Editing a nanobody against a polymerase beta nucleotidyltransferase domain

The starting design is a 112-residue nanobody that sits across several strands and helices of its target, a polymerase beta nucleotidyltransferase domain-containing protein from Candidatus Berkelbacteria. Every structure and binding effect here is a computed prediction and may be mistaken. Numbering runs sequentially along each chain, without an antibody scheme.

Target: MNLSQIKKKVIPILKSRQIAKAAIFGSYADRSSNKQSDIDILIDFGKNKHKKSLLDLIGLEQELTDATQTKVDLITYGSIYPPLKETIAKQQKTIL

Starting nanobody: EVQLVESGGGLVQAGGSLRLSCVASGIEFRTKERAWYRQPPGNERDWVATILLSTTYYADSVKGRFTVSRDNAKNTLYLQMNSLEPEDTATYYCWDYQLKIWGQGTLVTVSS

Modelled complex:
Amino acid sequence: MNLSQIKKKVIPILKSRQIAKAAIFGSYADRSSNKQSDIDILIDFGKNKHKKSLLDLIGLEQELTDATQTKVDLITYGSIYPPLKETIAKQQKTIL
Amino acid sequence: EVQLVESGGGLVQAGGSLRLSCVASGIEFRTKERAWYRQPPGNERDWVATILLSTTYYADSVKGRFTVSRDNAKNTLYLQMNSLEPEDTATYYCWDYQLKIWGQGTLVTVSS
């Protein structure tokens, strides 16, 4: 599954969950992915972030995994160690 | 209770290798961002390496010598330390950025 195919399956689900910002990261962003690679996605709940829990993240992760038939790993931008944020911004591929 | 437990520290001669482990217990959910830090004697705790999702990042002082890996089935983070130098002597700590907890630490001593 290439980046374009991933975006087609992922973006509608993210929009239905009112996700403000999202990007592909890791092996799918740098084109080093194989059949065993997880789809790594960074998300931001935006103005709803104070209402969201780890359980919400797990639920969305499972929905995206089902839609892509590939293991999806999610993390929020707020969980990222701050000194890495600039490096992450250079490596990510924005999708929403 | 959710805990991080480090193990694998010990005494090793310069040039040697050790593998540290960090096991998360008391949780069934796999977390996505975890790091190794180290505190040399008499110094502050310094960042060593982070795994974020499937990508790894290293401090300049350990690049090429240390490797982070993860076993998701065991919820365990590893730090493979090769070509150890006396300057690597420290207590090594595991930190989970999503749970916001530290482990208790494991002491690594590298003798010349």
């Amino acid at each position: 599954m290439n980046l374009s195919q991933i975006k087609k399956k992922v973006i509608p689900i993210l929009k239905s969950r009112q996700i403000a910002k999202a990007a592909i990261f890791g092996s799918y962003a740098d084109r080093s992915s194989n059949k065993q690679s997880d789809i790594d996605i960074l998300i931001d709940f935006g103005k709803n972030k104070h209402k969201k829990s780890l359980l919400d993240l797990i639920g969305l992760e499972q929905e995206l995994t089902d839609a892509t038939q590939t293991k999806v790993d999610l993390i929020t931008y707020g969980s990222i160690y701050p000194p890495l944020k600039e490096t992450i911004a250079k490596q990510q591929k924005t999708i929403l | 209770e959710v805990q991080l437990v480090e193990s694998g520290g010990g005494l090793v001669q310069a040039g040697g290798s050790l593998r540290l482990s960090c096991v998360a217990s008391g949780i069934e959910f796999r977390t996505k961002e975890r790091a190794w830090y180290r505190q040399p004697p008499g110094n502050e705790r310094d960042w060593v390496a982070t795994i974020l999702l499937s990508t790894t990042y290293y401090a300049d002082s350990v690049k090429g010598r240390f490797t982070v890996s993860r076993d998701n089935a065991k919820n365990t983070l590893y730090l493979q330390m090769n070509s150890l130098e006396p300057e690597d002597t420290a207590t090594y700590y595991c930190w989970d950025y999503q749970l916001k907890i530290w482990g208790q630490g494991t002491l690594v001593t590298v003798s010349s």

In the nanobody's CDR1 loop, Phe29 rests on target Ile58, while Arg30 and Lys32 form salt bridges with target Asp73 and Glu61, respectively. Glu33, in the same loop, hydrogen bonds to the backbone of target Tyr81. From CDR2, Leu52 and Leu53 gather around target Ile75, and Tyr57 reaches a target helix at Leu84 and Ile88. CDR3 sets Tyr97 against target Tyr81 and Gln98 against target Ile75.

Each candidate is made from the current lead, the best design so far, and compared with it. Edits are always in the nanobody.

The first candidate changes phenylalanine 29 to tyrosine, which is expected to hurt. The original ring lies against Ile58 on a target helix. An added hydroxyl needs water or a polar partner and may find neither here, but the complex cannot be modelled reliably enough to tell.

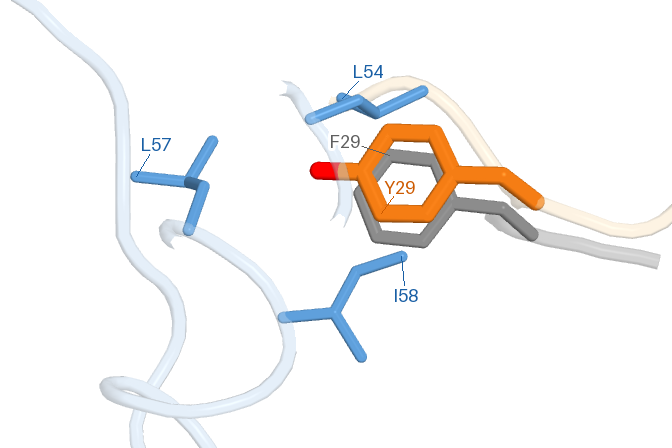
Phenylalanine 29 to tyrosine near target Leu54, Leu57 and Ile58, with the old side chain gray, the new one orange and the target's residues blue. Dashes in these pictures mark polar contacts in a single prediction; the text counts only contacts that most of the models share.

Changing glutamine 98 to glutamate is expected to hurt. Gln98 touches target Ile75, and glutamate keeps its shape while adding a negative charge. With no dependable placement for this candidate, the contacts leave the loss unexplained.

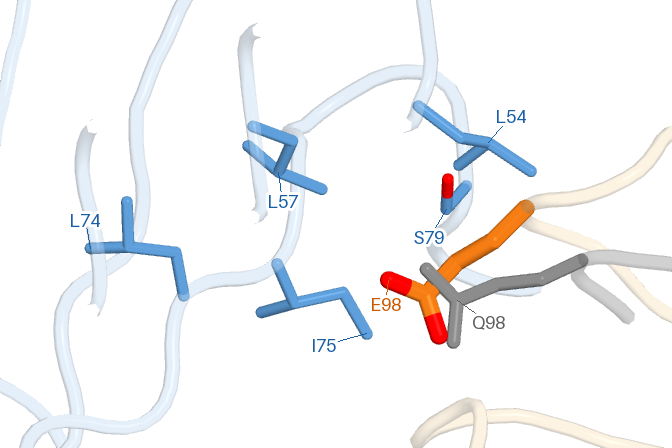
Glutamine 98 to glutamate beside target Leu74, Ile75 and Ser79.

Next come leucine 53 to serine and tyrosine 57 to tryptophan, a pair expected to hurt. Serine is too short to cover target Asp40, Asp73 and Ile75 as leucine does, and tryptophan lacks the hydroxyl of Tyr57, which hydrogen bonds to target Gln91. The binding position becomes uncertain, and either edit could be responsible.

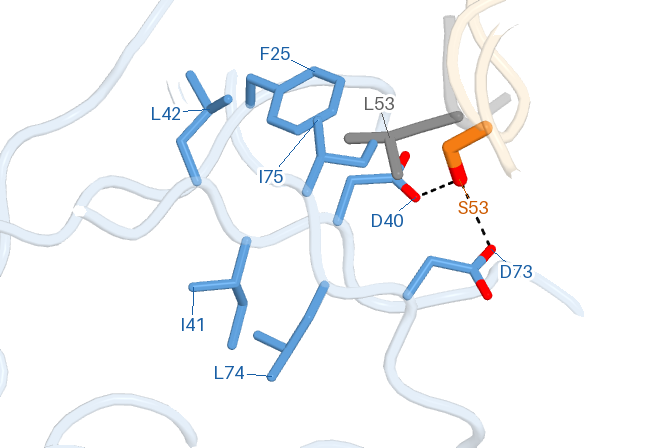
Leucine 53 to serine among target Asp40, Asp73 and Ile75.

Lysine 32 to leucine, together with glutamine 98 to valine, is also expected to hurt. Both original side chains touch target Ile75, and the lysine pairs with target Glu61. Greasier replacements might seem to suit an isoleucine, but they give up the charge and polar tips, and no trustworthy complex emerges.

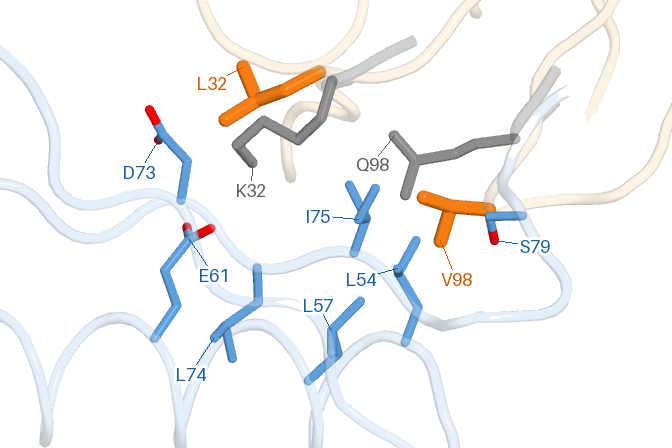
Lysine 32 to leucine and glutamine 98 to valine, with target Glu61, Asp73 and Ile75.

With phenylalanine 29 to valine and glutamine 98 to serine, the edits are expected to hurt. Both shorten a side chain, so the nanobody may no longer reach target Ile58 and Ile75. The model is too unsure of the fit to confirm that.

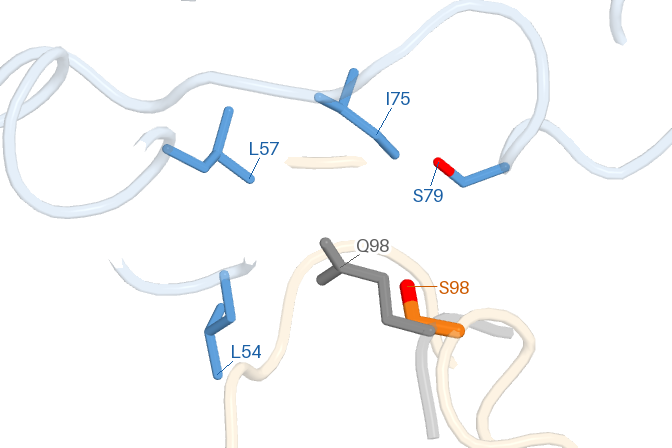
Glutamine 98 to serine near target Leu57, Ile75 and Ser79.

A candidate combining lysine 32 to tryptophan with glutamate 33 to valine is expected to hurt. Neither replacement can repeat its predecessor's polar interaction: the lysine's salt bridge to target Glu61, or the glutamate's hydrogen bond to the backbone of target Tyr81. Where the nanobody then sits is unclear.

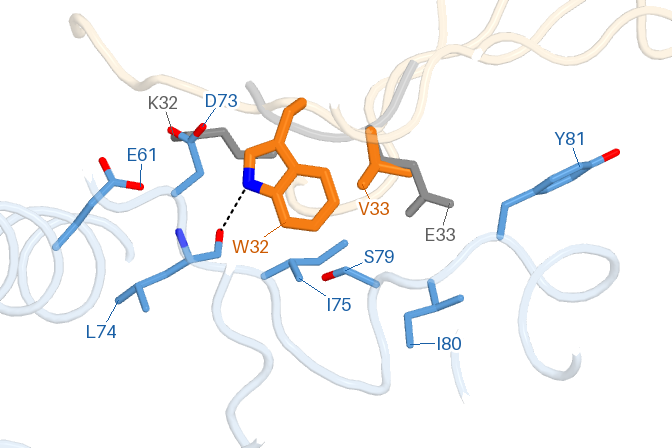
Lysine 32 to tryptophan and glutamate 33 to valine, with target Glu61, Ile80 and Tyr81.

Swapping leucine 52 to arginine is expected to hurt. The leucine nestles among target Ile75, Ile80 and Ile88, an oily patch with little to offer a charged group. The cost of burying that charge is a plausible cause, though there is no reliable structure to inspect. The starting design remains the current lead.

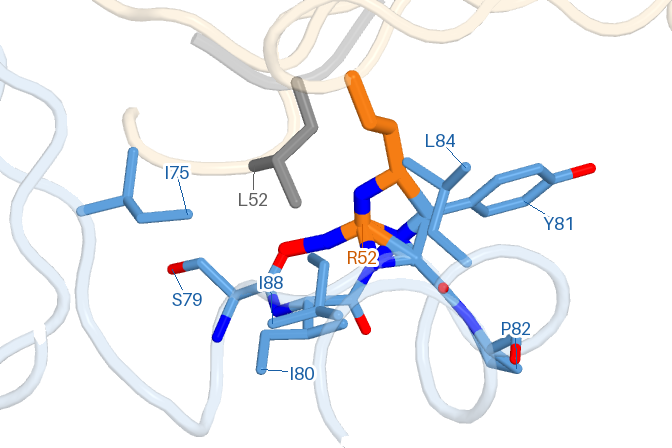
Leucine 52 to arginine among target Ile75, Ile80 and Ile88.

Changing leucine 53 to phenylalanine is expected to help greatly. The ring keeps the leucine's contacts with target Asp40, Asp73 and Ile75 and extends to target Phe25, Leu42 and Leu74. A broad, flat side chain seems to cover these strands more completely, enough to outweigh a lost hydrogen bond between nanobody Ser54 and target Asp40. This candidate becomes the current lead, and Phe53 is carried forward.

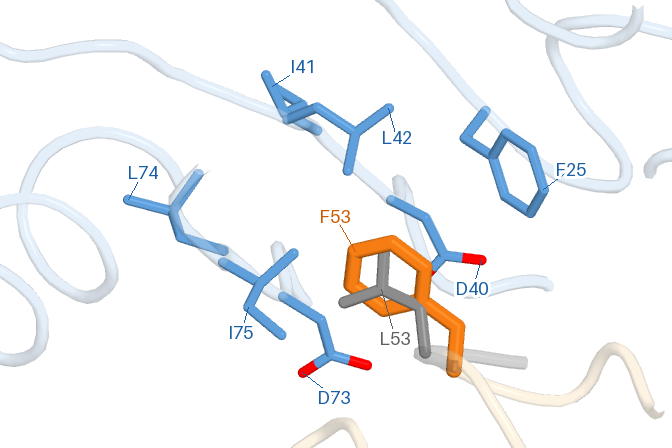
Leucine 53 to phenylalanine with target Phe25, Asp40, Leu42, Asp73, Leu74 and Ile75.

On this background, phenylalanine 29 to tyrosine is expected to hurt badly. In the current lead, Phe29 lies against both Leu54 and Ile58 of the target, while the tyrosine keeps only Leu54 and gains no hydrogen bond. Farther away, nanobody Leu52 loses target Ile80 and nanobody Glu33 meets target Ile75, suggesting that a small edit shifts the wider fit.

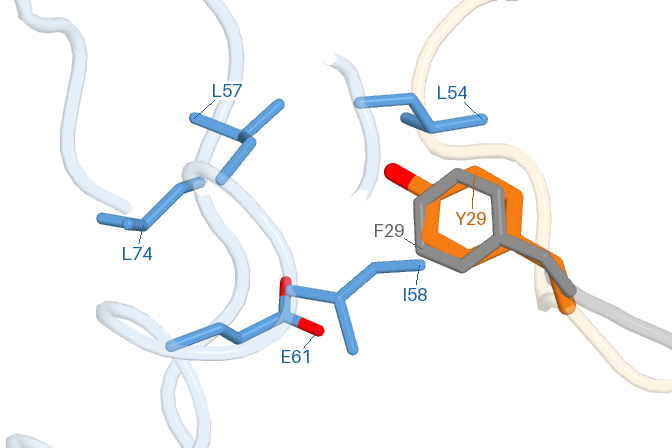
Phenylalanine 29 to tyrosine near target Leu54, Ile58 and Glu61.

Glutamine 98 to glutamate, now alongside Phe53, is expected to make little difference. Glutamate keeps the contact with target Ile75, and nanobody Lys32 picks up a hydrogen bond to the backbone of target Leu74. Perhaps the interface with Phe53 tolerates an edit that the starting one does not. Gln98 stays.

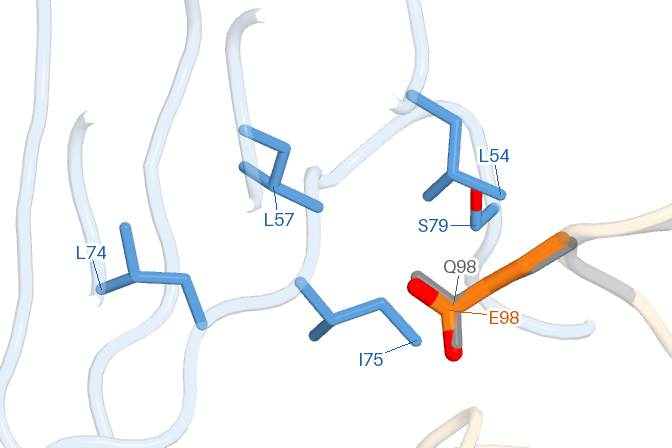
Glutamine 98 to glutamate beside target Leu74, Ile75 and Ser79.

Pairing phenylalanine 29 to glycine with phenylalanine 53 to isoleucine is expected to hurt a great deal. One ring disappears from target Leu54 and Ile58, and the other gives way to a smaller, branched group over the target's strands. Lost nonpolar coverage is a likely cause, but the modelled placement is unreliable.

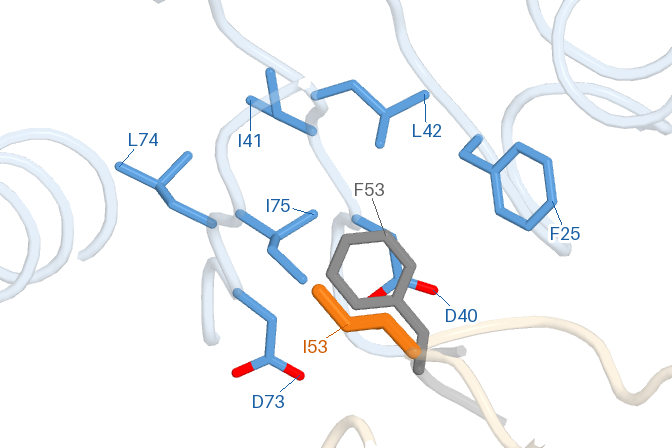
Phenylalanine 53 to isoleucine, laid onto the earlier design's pose, with target Phe25, Leu42 and Ile75.

Arginine 30 to lysine plus phenylalanine 53 to tyrosine is expected to hurt severely. Arg30 pairs with target Asp73 close to the positive target Lys71, and lysine keeps the charge but changes its reach. Tyrosine brings a hydroxyl to a ring surrounded partly by nonpolar groups. Both edits look conservative, and without a credible complex neither can be singled out.

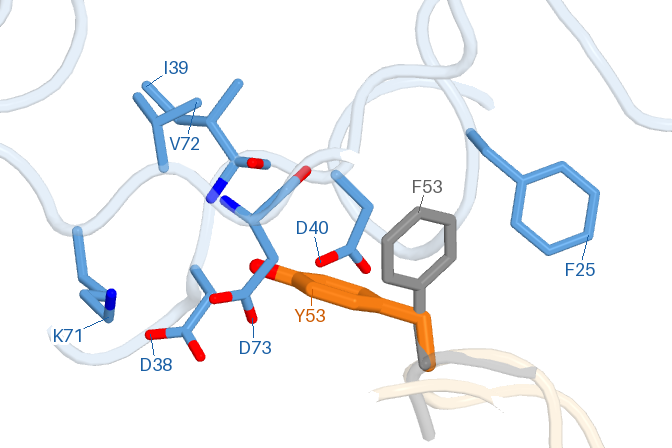
Phenylalanine 53 to tyrosine, laid onto the earlier design's pose, with target Phe25, Asp40 and Asp73.

The next candidate takes phenylalanine 29 to threonine and glutamine 98 to tyrosine, and this is expected to hurt substantially. Thr29 makes no lasting contact, while Tyr98 leaves target Ile75 for target Leu54 and Leu57. Nanobody Lys32 loses its hold on target Glu61, Asp73 and Ile75, with nanobody Arg30 taking over the Glu61 salt bridge. Nanobody Glu33 also ends up near target Asp73, where the negative charges may repel.

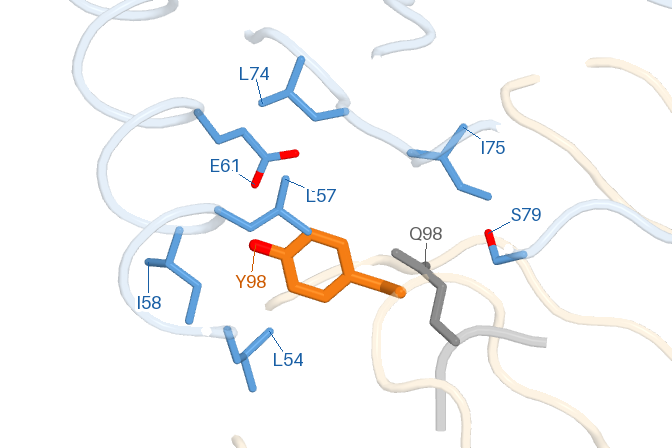
Glutamine 98 to tyrosine near target Leu54, Leu57 and Ile75.

Phenylalanine 29 to methionine, made with tyrosine 57 to valine, is expected to hurt heavily. Methionine is nonpolar but lacks a ring's rigid face. In the current lead, Tyr57 lies along target Leu84 and Thr87 and hydrogen bonds to target Gln91, a bond that valine's side chain cannot make. The prediction offers no firm arrangement in which to separate these effects.

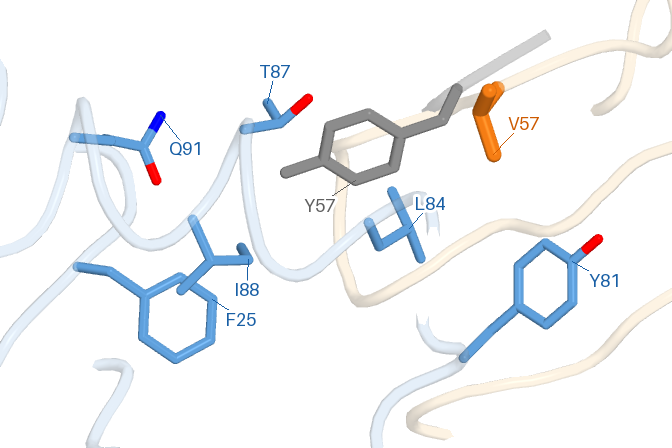
Tyrosine 57 to valine beside target Leu84, Thr87 and Gln91.

When tyrosine 57 to valine is joined by tyrosine 97 to lysine, the result is expected to hurt considerably. Besides shortening the side chain that reaches target Gln91, this replaces the ring against target Tyr81 with a flexible, charged chain. The docking is again uncertain. The shared valine is a suspect, but neither candidate tests it alone.

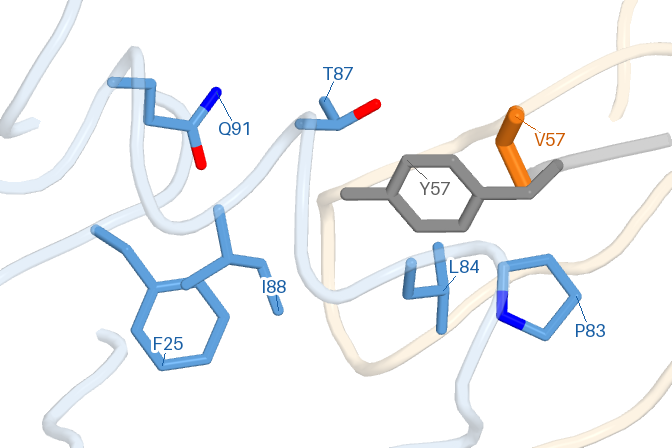
Tyrosine 57 to valine near target Leu84, Ile88 and Gln91.

On its own, phenylalanine 29 to asparagine is expected to hurt sharply. The small polar side chain keeps no stable contact where the ring covers target Leu54 and Ile58, and nanobody Leu52 loses target Ile80. This suggests that the helix needs a large nonpolar surface against it.

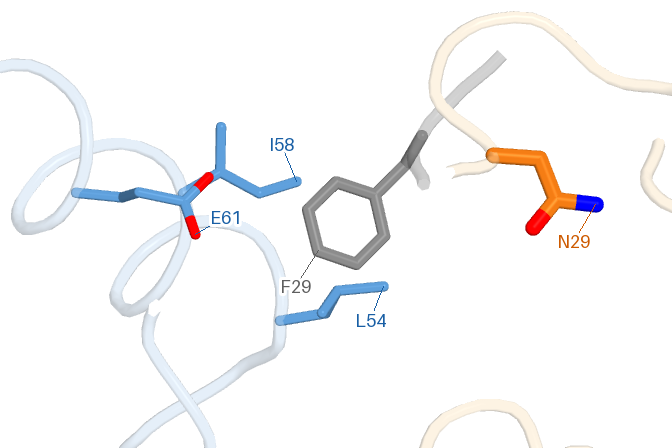
Phenylalanine 29 to asparagine near target Leu54, Ile58 and Glu61.

Lysine 32 to valine, another single edit, is expected to hurt a lot. Lysine lays its long chain against target Asp73 and Ile75 and offers its charge to target Glu61. Valine has neither the length nor the charge, which probably matters beside these acidic residues, although the resulting complex is poorly defined.

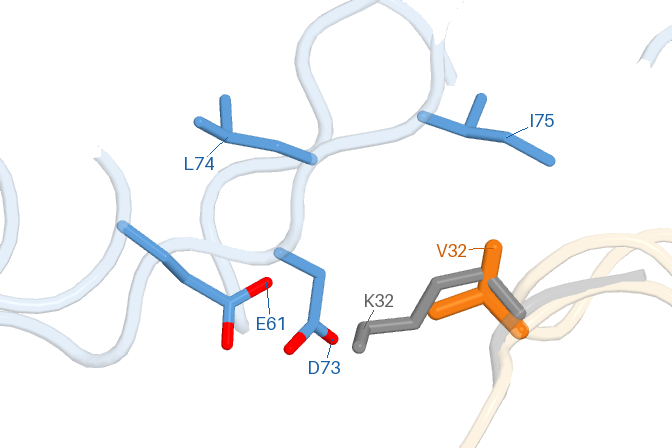
Lysine 32 to valine, laid onto the earlier design's pose, with target Glu61, Asp73 and Ile75.

Combining glutamate 33 to asparagine with phenylalanine 53 to leucine is expected to hurt markedly. Asparagine is shorter and may miss the backbone of target Tyr81, but the model gives no secure placement to check. Restoring leucine undoes the earlier gain, which could account for much of the drop.

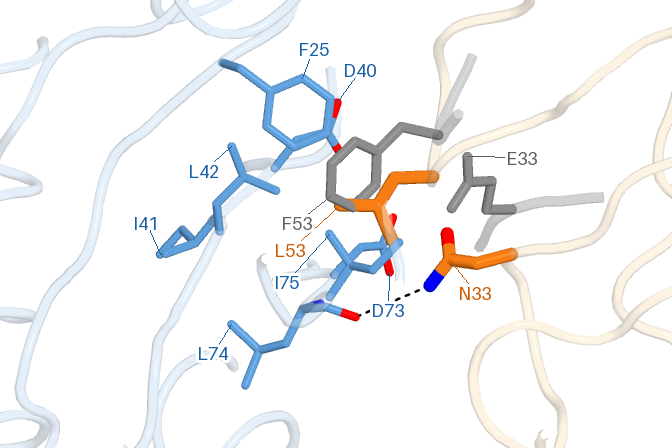
Phenylalanine 53 to leucine and glutamate 33 to asparagine, with target Phe25, Leu42 and Ile75.

Phenylalanine 29 to tyrosine, paired with leucine 52 to isoleucine, is expected to help. This time the tyrosine keeps both Leu54 and Ile58 of the target and hydrogen bonds to target Glu61. Nanobody Lys32 moves its salt bridge from Glu61 to target Asp73, despite coming close to target Lys71, and nanobody Glu33 trades its contact with target Ile80 for a hydrogen bond to target Ser79. Ile52 keeps target Ile88 but gives up the leucine's contacts with target Phe25, Ile75 and Ile80.

Since Tyr29 alone is expected to hurt this same lead, the isoleucine makes the difference, perhaps by letting the nanobody settle where the hydroxyl finds a partner. Ile52 without Tyr29 is untested. Both edits are kept, and this candidate becomes the current lead.

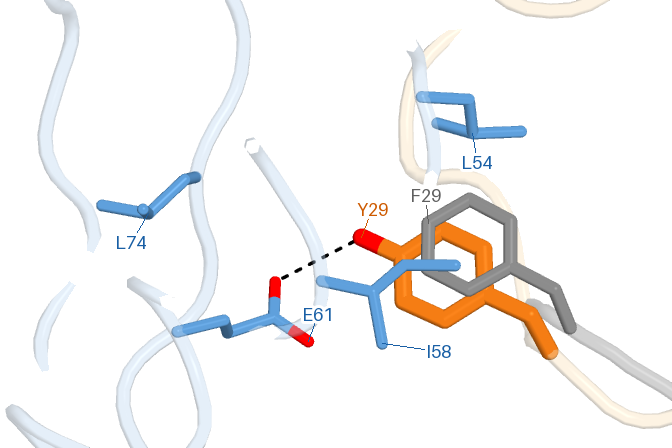
Phenylalanine 29 to tyrosine with target Leu54, Ile58 and Glu61.

That candidate is the best design overall. It differs from the start at Tyr29, Ile52 and Phe53, has a confidently modelled interface, and is predicted to bind far better.

Final nanobody: EVQLVESGGGLVQAGGSLRLSCVASGIEYRTKERAWYRQPPGNERDWVATIIFSTTYYADSVKGRFTVSRDNAKNTLYLQMNSLEPEDTATYYCWDYQLKIWGQGTLVTVSS

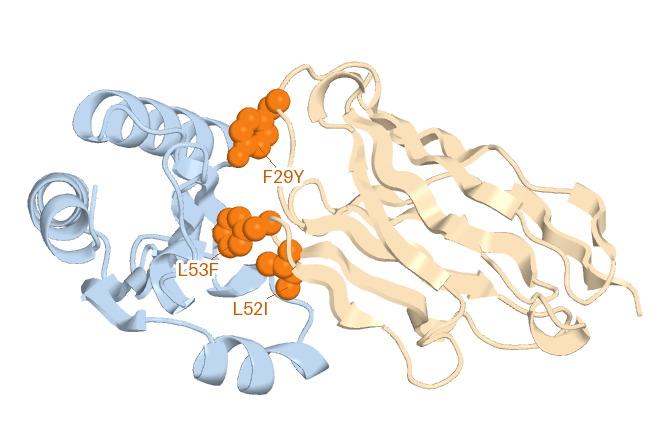
The whole final complex, with the target pale blue, the nanobody pale orange and the side chains that differ from the start as orange spheres.

For this target, the predictions favor aromatic rings at separate nonpolar patches, with polar partners for the acidic residues nearby. The clearest preference is phenylalanine at nanobody position 53, spread over target Phe25, Leu42, Leu74 and Ile75. Position 29 needs a ring against target Leu54 and Ile58, with tyrosine favored only alongside Ile52, when it also reaches target Glu61. Position 52 suits a branched nonpolar side chain facing target Ile88, and position 32 suits a long, positive one beside target Glu61 and Asp73.

The predictions also favor keeping nanobody Glu33 and Tyr97 near target Tyr81, and nanobody Tyr57 along the target's Leu84 to Gln91 helix, though these positions change only in paired edits. Nanobody position 98 accepts glutamine or glutamate in the Phe53 design. They disfavor small side chains at nanobody position 29, nonpolar ones at 32, arginine at 52 and a return to leucine at 53. They also caution against judging an edit in isolation, since the same tyrosine is expected to hurt alone and help with a partner.